Antibody Fv variants against an Actinomycetes mRNA interferase

An arginine on a loop of the Actinomycetes mRNA interferase lies at the centre of this site. In the starting antibody Fv, both the heavy chain (HC) and the light chain (LC) reach toward it.

Target sequence: MSQSRLAPWQVWLVDFGNPVGHEEGGVRPAVVVGSTAHCRFPIGMAIVVPLTSRDRGLEHHVRIDSPASGLARPSWARTEDLTAVSTERFRRQQPLGTASSDEIARLSEWLREMVAFTP

Starting Fv: VH: QVQLVESGGGVVRPGRSLRLSCAASGFTFSKSKMNWVRQAPGKGLEWVAYIESSGNTKYYRDSVKGRFTISRDDSKNTLYLQMNSLRTEDTAVYYCARILDIKDDDGNYSWVIAVWGLGTTVTVSS VL: DIVMTQSPLSLSVTPGEPASISCRSSQSLVDFFGLINLDWYLQKPGHSPQLLIYLASRRFSGVPDRFSGSGSGTEYTLKISRVEAEDVGVYYCMQSLQYPYTFGQGTKLEIK

Computed backbone of the complex, before any changes:
Amino acid sequence: MSQSRLAPWQVWLVDFGNPVGHEEGGVRPAVVVGSTAHCRFPIGMAIVVPLTSRDRGLEHHVRIDSPASGLARPSWARTEDLTAVSTERFRRQQPLGTASSDEIARLSEWLREMVAFTP
Amino acid sequence: QVQLVESGGGVVRPGRSLRLSCAASGFTFSKSKMNWVRQAPGKGLEWVAYIESSGNTKYYRDSVKGRFTISRDDSKNTLYLQMNSLRTEDTAVYYCARILDIKDDDGNYSWVIAVWGLGTTVTVSS
Amino acid sequence: DIVMTQSPLSLSVTPGEPASISCRSSQSLVDFFGLINLDWYLQKPGHSPQLLIYLASRRFSGVPDRFSGSGSGTEYTLKISRVEAEDVGVYYCMQSLQYPYTFGQGTKLEIK
């Protein structure tokens, strides 16, 4: 298997490019938060939340530190920075890993706060 | 005063079992990632096993997979290593070790193995 | 597994003189945040290991400033600017980039 199939909660290395304003830039890990349906769309896009190695003490920055994630250090998913990127920005042919069930639960909780689901 | 004290070492024949214990004090054990690291006589350090703070994820070096089991009892602040099917190459001092989350001057966090126990000696000989 | 190779394996130093220990990894230890996953330990005779340096260059709490670390990629160095009697022991580098964590073979430092 040479190319890994995109799926929710995978951790990928992503090149976000040059930031504008307060955006996170450069190459960094990110968690796929797009649904299974979105991941299966044949459009070459992923909805992701970027990670940082710095803790700003904000509750909506979700800690990702399980070994299954493939990260070498404690990391925080900045849920307010969720974004869509081309999968051409992925810098590996396989994910680094996957978030744990506890991390997924906390990510899901805060993502509900970041997205307007009701008109 | 953070402290890790190992026990349960001894002399056993190949194929037998031992269970090592590590009594932890002076920190919140239930929130800590823990390791076992060993050192054969006259040799260097060798990582053996890891257990996540929740206990849900465990890793082992290949040479001990299927024979050793790391576990924790948070109510007793105790880390365990169950060692089955012992071999002569398992002869070593076994250290219990705690990973700390350390923030550097730039605000980045890292895992470091910073707190080590006193060690307990396991000798496997025919 | 990432192989860690130390040199020299043994070092005899006159007190007050500098010492330098090298560590080479079989692959880069720089992680996805651009941070280095290389730590240095000292094991004094009869004692358990103690952390000296993390992130290749950061001194752990209580470590004297005569200890310094440097390097990036696959090449790393621990330096002691003026060796003291209490520095005797075996020095290990360790990579923490990925499991299994692996150590160098050790460098024994002695006073001559």
């Amino acid at each position: 298997m040479s190319q890994s199939r995109l799926a929710p909660w995978q951790v990928w290395l992503v090149d976000f490019g040059n930031p504008v304003g307060h955006e996170e830039g450069g190459v960094r890990p990110a968690v796929v938060v797009g649904s299974t349906a979105h991941c299966r769309f044949p459009i070459g896009m992923a909805i992701v939340v970027p990670l940082t190695s710095r803790d700003r003490g904000l509750e909506h920055h979700v800690r990702i530190d399980s070994p299954a994630s493939g990260l070498a250090r404690p990391s925080w998913a900045r849920t307010e920075d969720l974004t869509a990127v081309s999968t051409e920005r992925f810098r590996r042919q396989q994910p680094l890993g996957t978030a744990s069930s506890d991390e997924i639960a906390r990510l899901s909780e805060w993502l509900r706060e970041m997205v307007a689901f009701t008109p | 005063q953070v402290q890790l004290v190992e026990s349960g070492g001894g002399v056993v024949r190949p194929g037998r079992s031992l269970r090592l214990s590590c009594a932890a004090s002076g920190f919140t054990f239930s929130k800590s990632k823990m390791n076992w690291v060993r050192q054969a006589p006259g040799k260097g350090l060798e990582w053996v096993a890891y257990i996540e703070s929740s206990g849900n994820t465990k890793y082992y070096r290949d040479s001990v997979k299927g024979r050793f089991t790391i576990s924790r009892d948070d109510s007793k602040n105790t880390l365990y290593l169950q060692m089955n099917s012992l071999r002569t190459e398992d002869t070593a001092v076994y250290y219990c070790a705690r990973i700390l989350d350390i923030k550097d001057d730039d605000g980045n966090y890292s895992w470091v193995i910073a707190v080590w126990g006193l060690g307990t000696t396991v000798t496997v000989s025919s | 597994d990432i192989v860690m190779t130390q040199s020299p394996l043994s070092l005899s130093v006159t007190p007050g003189e500098p010492a330098s220990i090298s560590c080479r990894s079989s692959q880069s230890l720089v992680d996805f945040f651009g941070l280095i996953n290389l730590d240095w330990y000292l094991q004094k005779p009869g004692h358990s290991p103690q952390l000296l340096i993390y992130l290749a260059s950061r001194r752990f709490s209580g470590v004297p400033d005569r200890f310094s670390g440097s390097g990036s990629g696959t090449e790393y160095t621990l330096k002691i600017s003026r060796v003291e009697a209490e520095d005797v022991g075996v020095y290990y580098c360790m990579q923490s980039l990925q499991y299994p964590y692996t150590f160098g073979q050790g460098t024994k430092l002695e006073i001559k």

Every structure and every verdict on binding here comes from computation, not measurement. Numbering runs sequentially along each chain, with no antibody scheme, and residues without an HC or LC label belong to the target. Our arginine is R73. Each variant is built on the best design so far, called the reference, and compared with it.

1. How would LC L35I change the binder's engagement with the target? Result: It greatly weakens predicted engagement. LC L35, in CDR-L1, rests against R73, whereas the isoleucine variant cannot be placed reliably on the target. Isoleucine is just as hydrophobic but branches closer to the backbone, so the trouble may be one of shape. The starting design remains the reference.

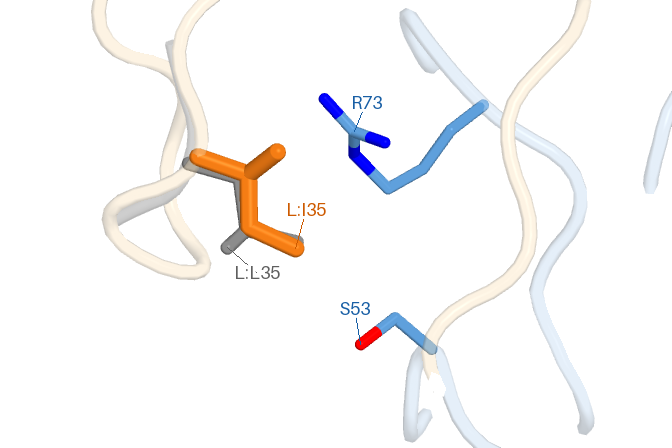
LC L35I near target S53 and R73, with the old side chain in gray, the new one in orange and target residues in blue. Here and below, any dashes link polar atoms that lie close in one sampled model; the text counts only contacts that most of the models share.

2. Do HC Y109T, LC F32G and LC L35H together favour binding or disfavour it? Result: They favour it in the prediction. In CDR-H3, HC T109 gives up the tyrosine's contact with D55 but keeps the backbone hydrogen bonds to S53 and R73 and the packing against P74 and W76. LC G32 loses the ring that lay against target L13, P29 and L96, while neighbouring LC F33 now reaches R28. LC H35 still leans on R73. We cannot credit any one replacement, and all three enter the reference.

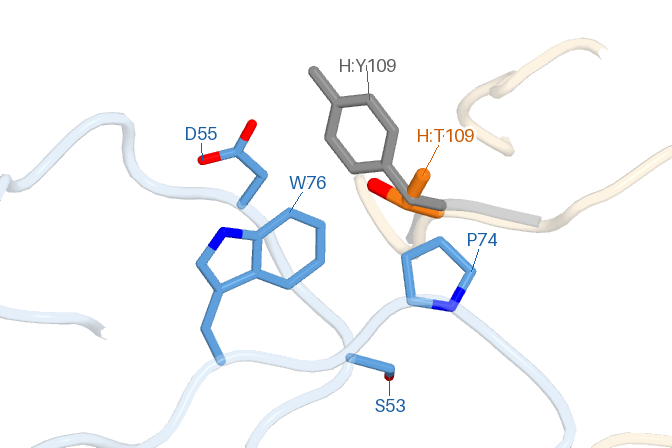
HC Y109T with target S53, D55, P74 and W76.

3. Is LC S96N harmful or helpful to the complex? Result: Neither; it is modelled as roughly neutral. Serine and asparagine both merely graze A72 from CDR-L3. Elsewhere, hydrogen bonds from HC D106 to R54 and from HC S110 to R73 disappear at little apparent cost. The reference keeps its serine.

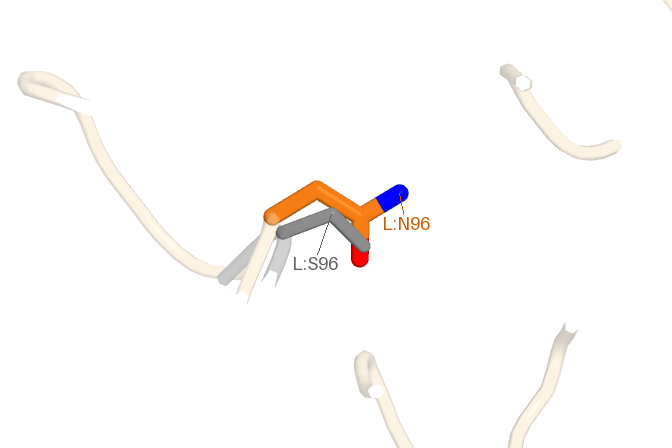
LC S96N, with no target residue near enough to be drawn.

4. A quick check on HC E52I: gain, loss or wash? Result: A large predicted loss. HC E52, in CDR-H2, sits near the similarly charged D65, so removing its charge might look attractive. Yet isoleucine leaves no dependable model of the complex. The contacts do not explain why, though the glutamate may support its own loop.

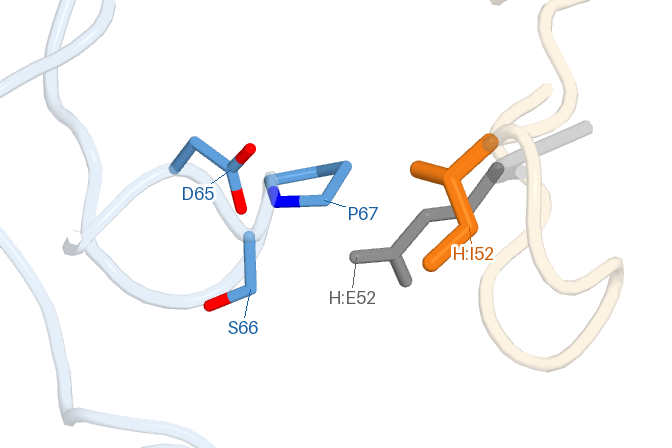
HC E52I beside target D65, S66 and P67.

5. Does the variant with HC D101N, HC T109P and LC F33Y enhance binding? Result: No, predicted binding falls sharply. In the reference, HC D101 forms a salt bridge with R63, HC T109 hydrogen-bonds through its backbone, and LC F33 nestles among residues including P29, L51, R73 and S75. The variant finds no convincing placement. Asparagine removes a charge, proline removes a backbone NH, and tyrosine adds a hydroxyl in close quarters. Any of these could be responsible, and none is kept.

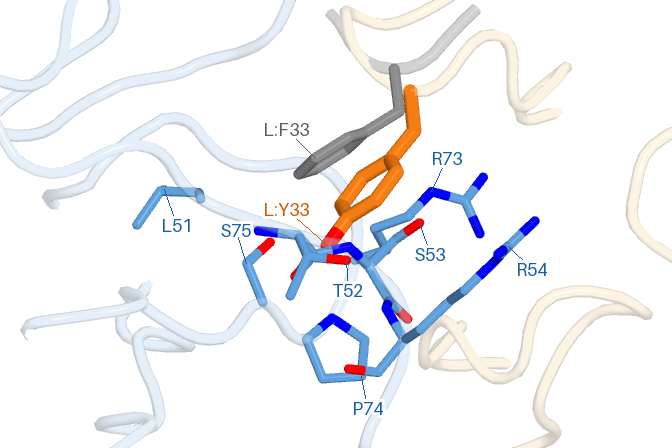
LC F33Y laid onto the earlier design's pose, among target L51 to R54 and R73 to S75.

6. How would HC T109V alter engagement with the target? Result: It strengthens computed engagement. Valine has nearly the shape of threonine, with a methyl in place of the hydroxyl, and it preserves the backbone bonds to S53 and R73. Its nonpolar side chain probably suits the rings of P74 and W76 better. Nearby, HC K103 and HC G107 gain hydrogen bonds to the D55 backbone, and LC H35 gains one to S53. Valine joins the reference.

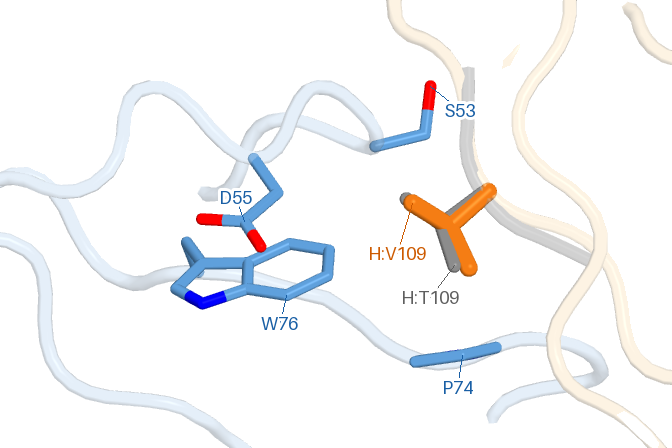
HC T109V with target S53, D55, P74 and W76.

7. Does pairing LC G32F with LC N37Y favour binding or disfavour it? Result: It strongly disfavours predicted binding. LC F32 recovers its contacts with target L13, P29 and L96. LC Y37 hydrogen-bonds to R73, as the asparagine did, and also presses against A72 and R73. However, LC D31 loses its salt bridge to R73, and LC F33 loses L51 and S75. Two added rings may crowd CDR-L1 out of more valuable contacts. Both are dropped.

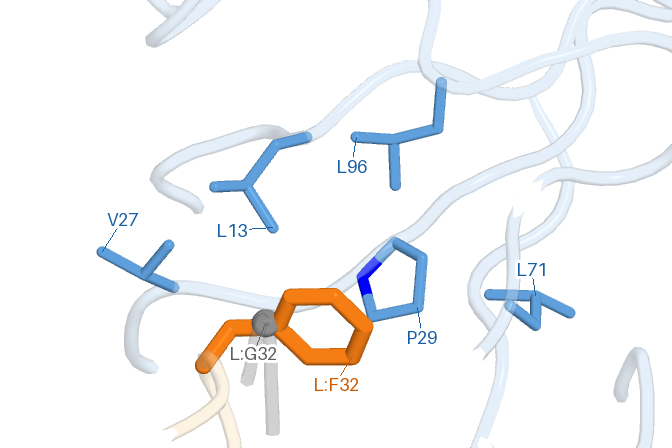
LC G32F with target L13, V27, P29, L71 and L96.

8. Is HC D101E harmful or helpful to the complex? Result: Helpful, as modelled. Both acids form a salt bridge from CDR-H3 to R63, but glutamate's extra methylene may let the charges meet more comfortably. Elsewhere, HC E52 takes over from HC Y50 against P67, and LC F33 loses touch with R28. Glutamate is carried forward.

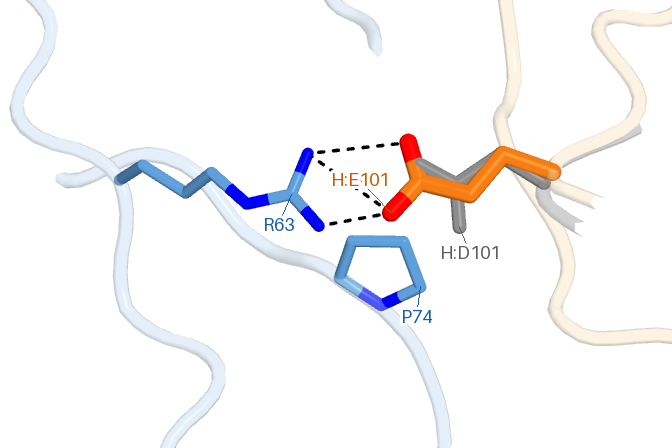
HC D101E near target R63 and P74.

9. Now HC S110Y: gain, loss or wash? Result: A predicted loss. This CDR-H3 serine hydrogen-bonds to R73, whereas tyrosine only lies against it. The HC V109 backbone bond to R73 and the LC H35 bond to S53 also go, suggesting that the ring disturbs a close polar network. Serine stays.

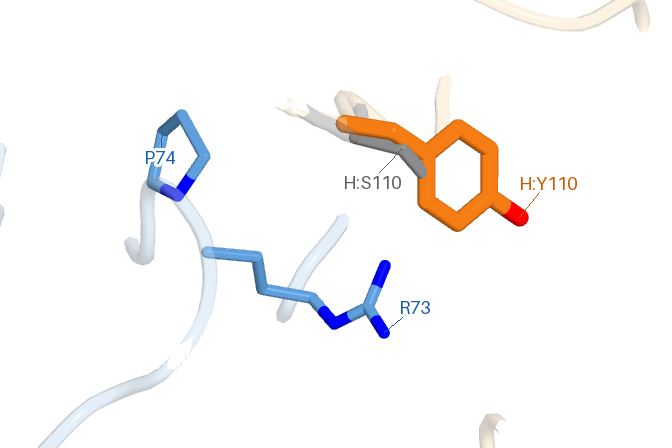
HC S110Y beside target R73 and P74.

10. Does the variant with LC H35Y and LC S96G enhance binding? Result: Yes, it is expected to bind better. LC Y35 gives up histidine's hydrogen bond to S53 but stays against R73, where a broad aromatic face may suit the flat, charged guanidinium group. LC G96, like serine, hardly meets A72. LC N37 loses its bond to R73, while packing is gained between HC Y50 and P67, LC D31 and A72, and LC F33 and R28. Both replacements enter the reference, their separate shares unknown.

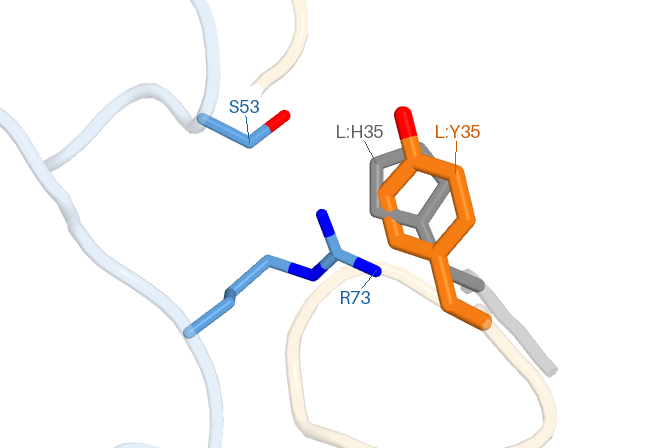
LC H35Y with target S53 and R73.

11. How would HC E101D with LC N37D change engagement? Result: They weaken it in the model. HC D101 still pairs with R63, and LC D37 makes a new salt bridge to R73 where asparagine only brushed A72. Shortening the HC acid undoes the gain of variant 8 and plausibly contributes. Whatever the new bridge offers, the pair comes out behind, and the reference stands.

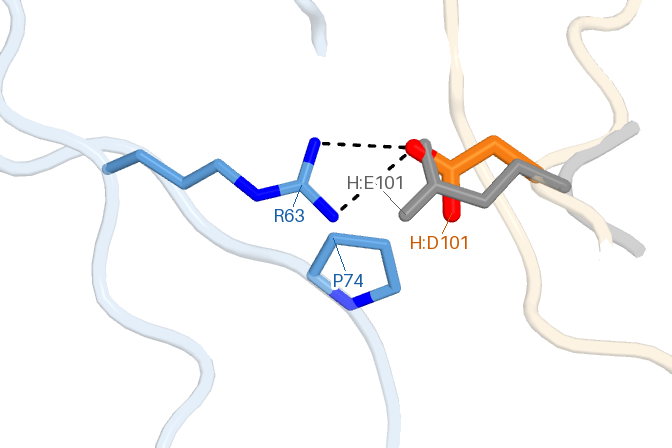
HC E101D near target R63 and P74.

12. Do HC D106W and LC Y35Q favour binding or disfavour it? Result: They are predicted to disfavour it heavily. HC D106 has only a glancing contact with R54, while LC Y35 covers R73. With both replaced, no trustworthy complex emerges. Tryptophan might upset CDR-H3, or glutamine might offer R73 too little packing surface, but we cannot tell which. Neither is adopted.

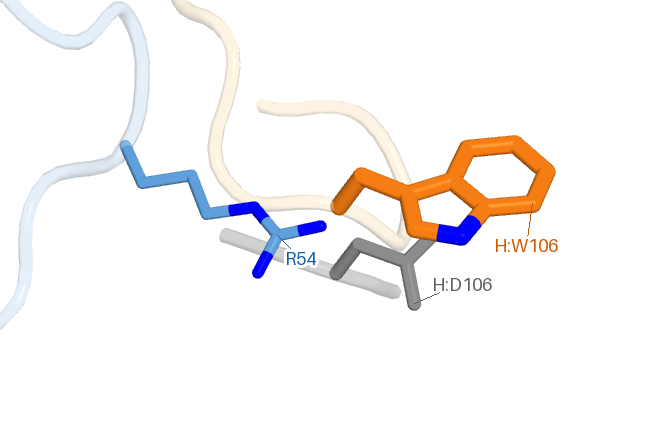
HC D106W laid onto the earlier design's pose, near target R54.

13. Is HC K33D with HC N108T harmful or helpful? Result: Very harmful, by the computation. HC K33, in CDR-H1, forms a salt bridge with D65, and HC N108, in CDR-H3, hydrogen-bonds to S53. The variant's position on the target is too uncertain to read. Aspartate would set acid against acid, and the shorter threonine may miss S53, so either could contribute. The reference is unchanged.

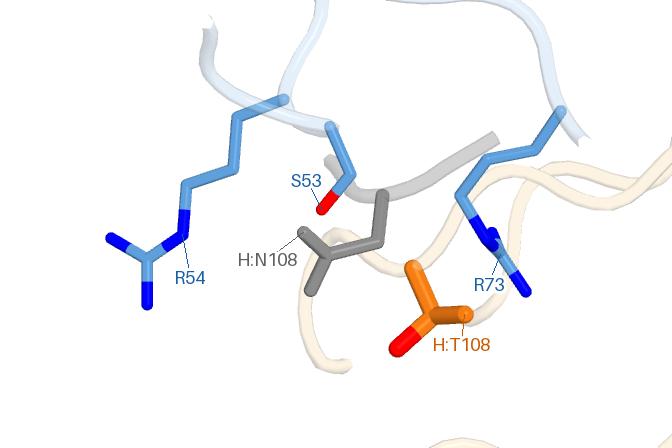
HC N108T laid onto the earlier design's pose, with target S53, R54 and R73.

14. What about LC L55R: gain, loss or wash? Result: A computed loss. The CDR-L2 leucine scarcely reaches R73, while arginine brings a second positive charge close to it. Repulsion is a likely cause, and HC K103 also loses its salt bridge to D55. LC N37 regains its bond to R73, apparently without compensating. Leucine stays.

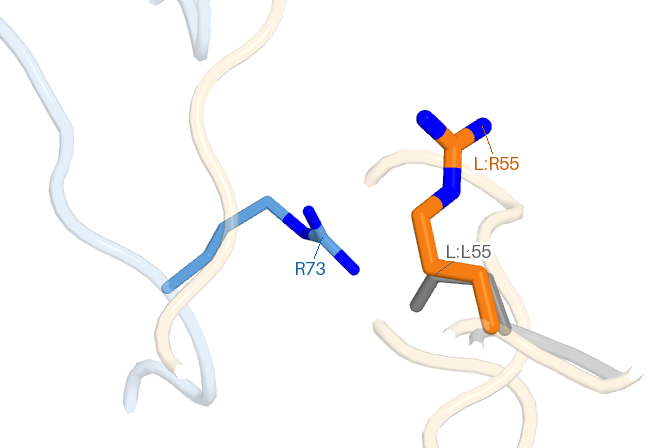
LC L55R beside target R73.

15. Does the variant with LC Y35L and LC G96L enhance binding? Result: No, predicted binding is about the same. LC L35 lies against R73 as tyrosine did, and LC L96 still only skims A72. HC E101 gains contact with P74 and LC N37 bonds to R73, but HC K103 and HC G107 let go of D55. These shifts may cancel, and we keep the reference.

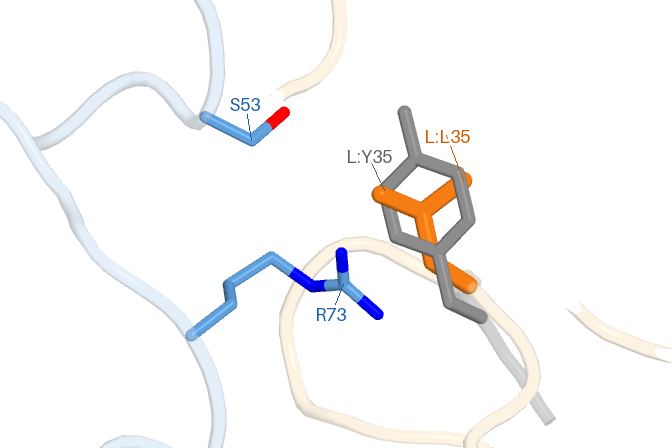
LC Y35L with target S53 and R73.

The best design overall is variant 10, predicted to bind far better than the start, with a confidently modelled interface. It carries HC D101E, HC Y109V, LC F32G, LC L35Y and LC S96G.

Final Fv: VH: QVQLVESGGGVVRPGRSLRLSCAASGFTFSKSKMNWVRQAPGKGLEWVAYIESSGNTKYYRDSVKGRFTISRDDSKNTLYLQMNSLRTEDTAVYYCARILEIKDDDGNVSWVIAVWGLGTTVTVSS VL: DIVMTQSPLSLSVTPGEPASISCRSSQSLVDGFGYINLDWYLQKPGHSPQLLIYLASRRFSGVPDRFSGSGSGTEYTLKISRVEAEDVGVYYCMQGLQYPYTFGQGTKLEIK

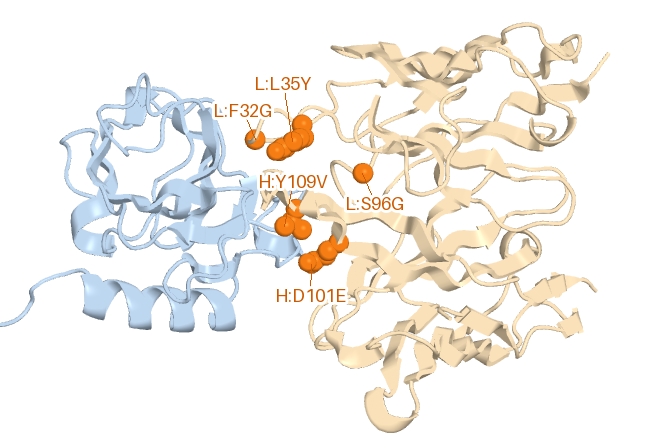
The whole final complex, with the target pale blue, the binder pale orange and side chains that differ from the start as orange spheres.

So what does this target want from a binder? The predictions favour surrounding R73 with an acid at LC 31, a small hydrogen-bonding side chain at HC 110, and aromatic rings at HC 111 and LC 33. At LC 35, tyrosine, histidine and leucine can all provide packing. Along CDR-H3, they favour glutamate at HC 101 for R63 and a compact, nonpolar valine at HC 109 for P74 and W76, with its backbone hydrogen bonds intact. The best model also pairs HC K33 with D65, HC K103 with D55 and HC N108 with S53, and rests CDR-H2 against P67.

The predictions argue against isoleucine at LC 35 or HC 52, a bulky ring at HC 110, a positive charge facing R73 from LC 55, and rings added at LC 32 and LC 37 together. At this site, a new contact has to be weighed against the ones it displaces.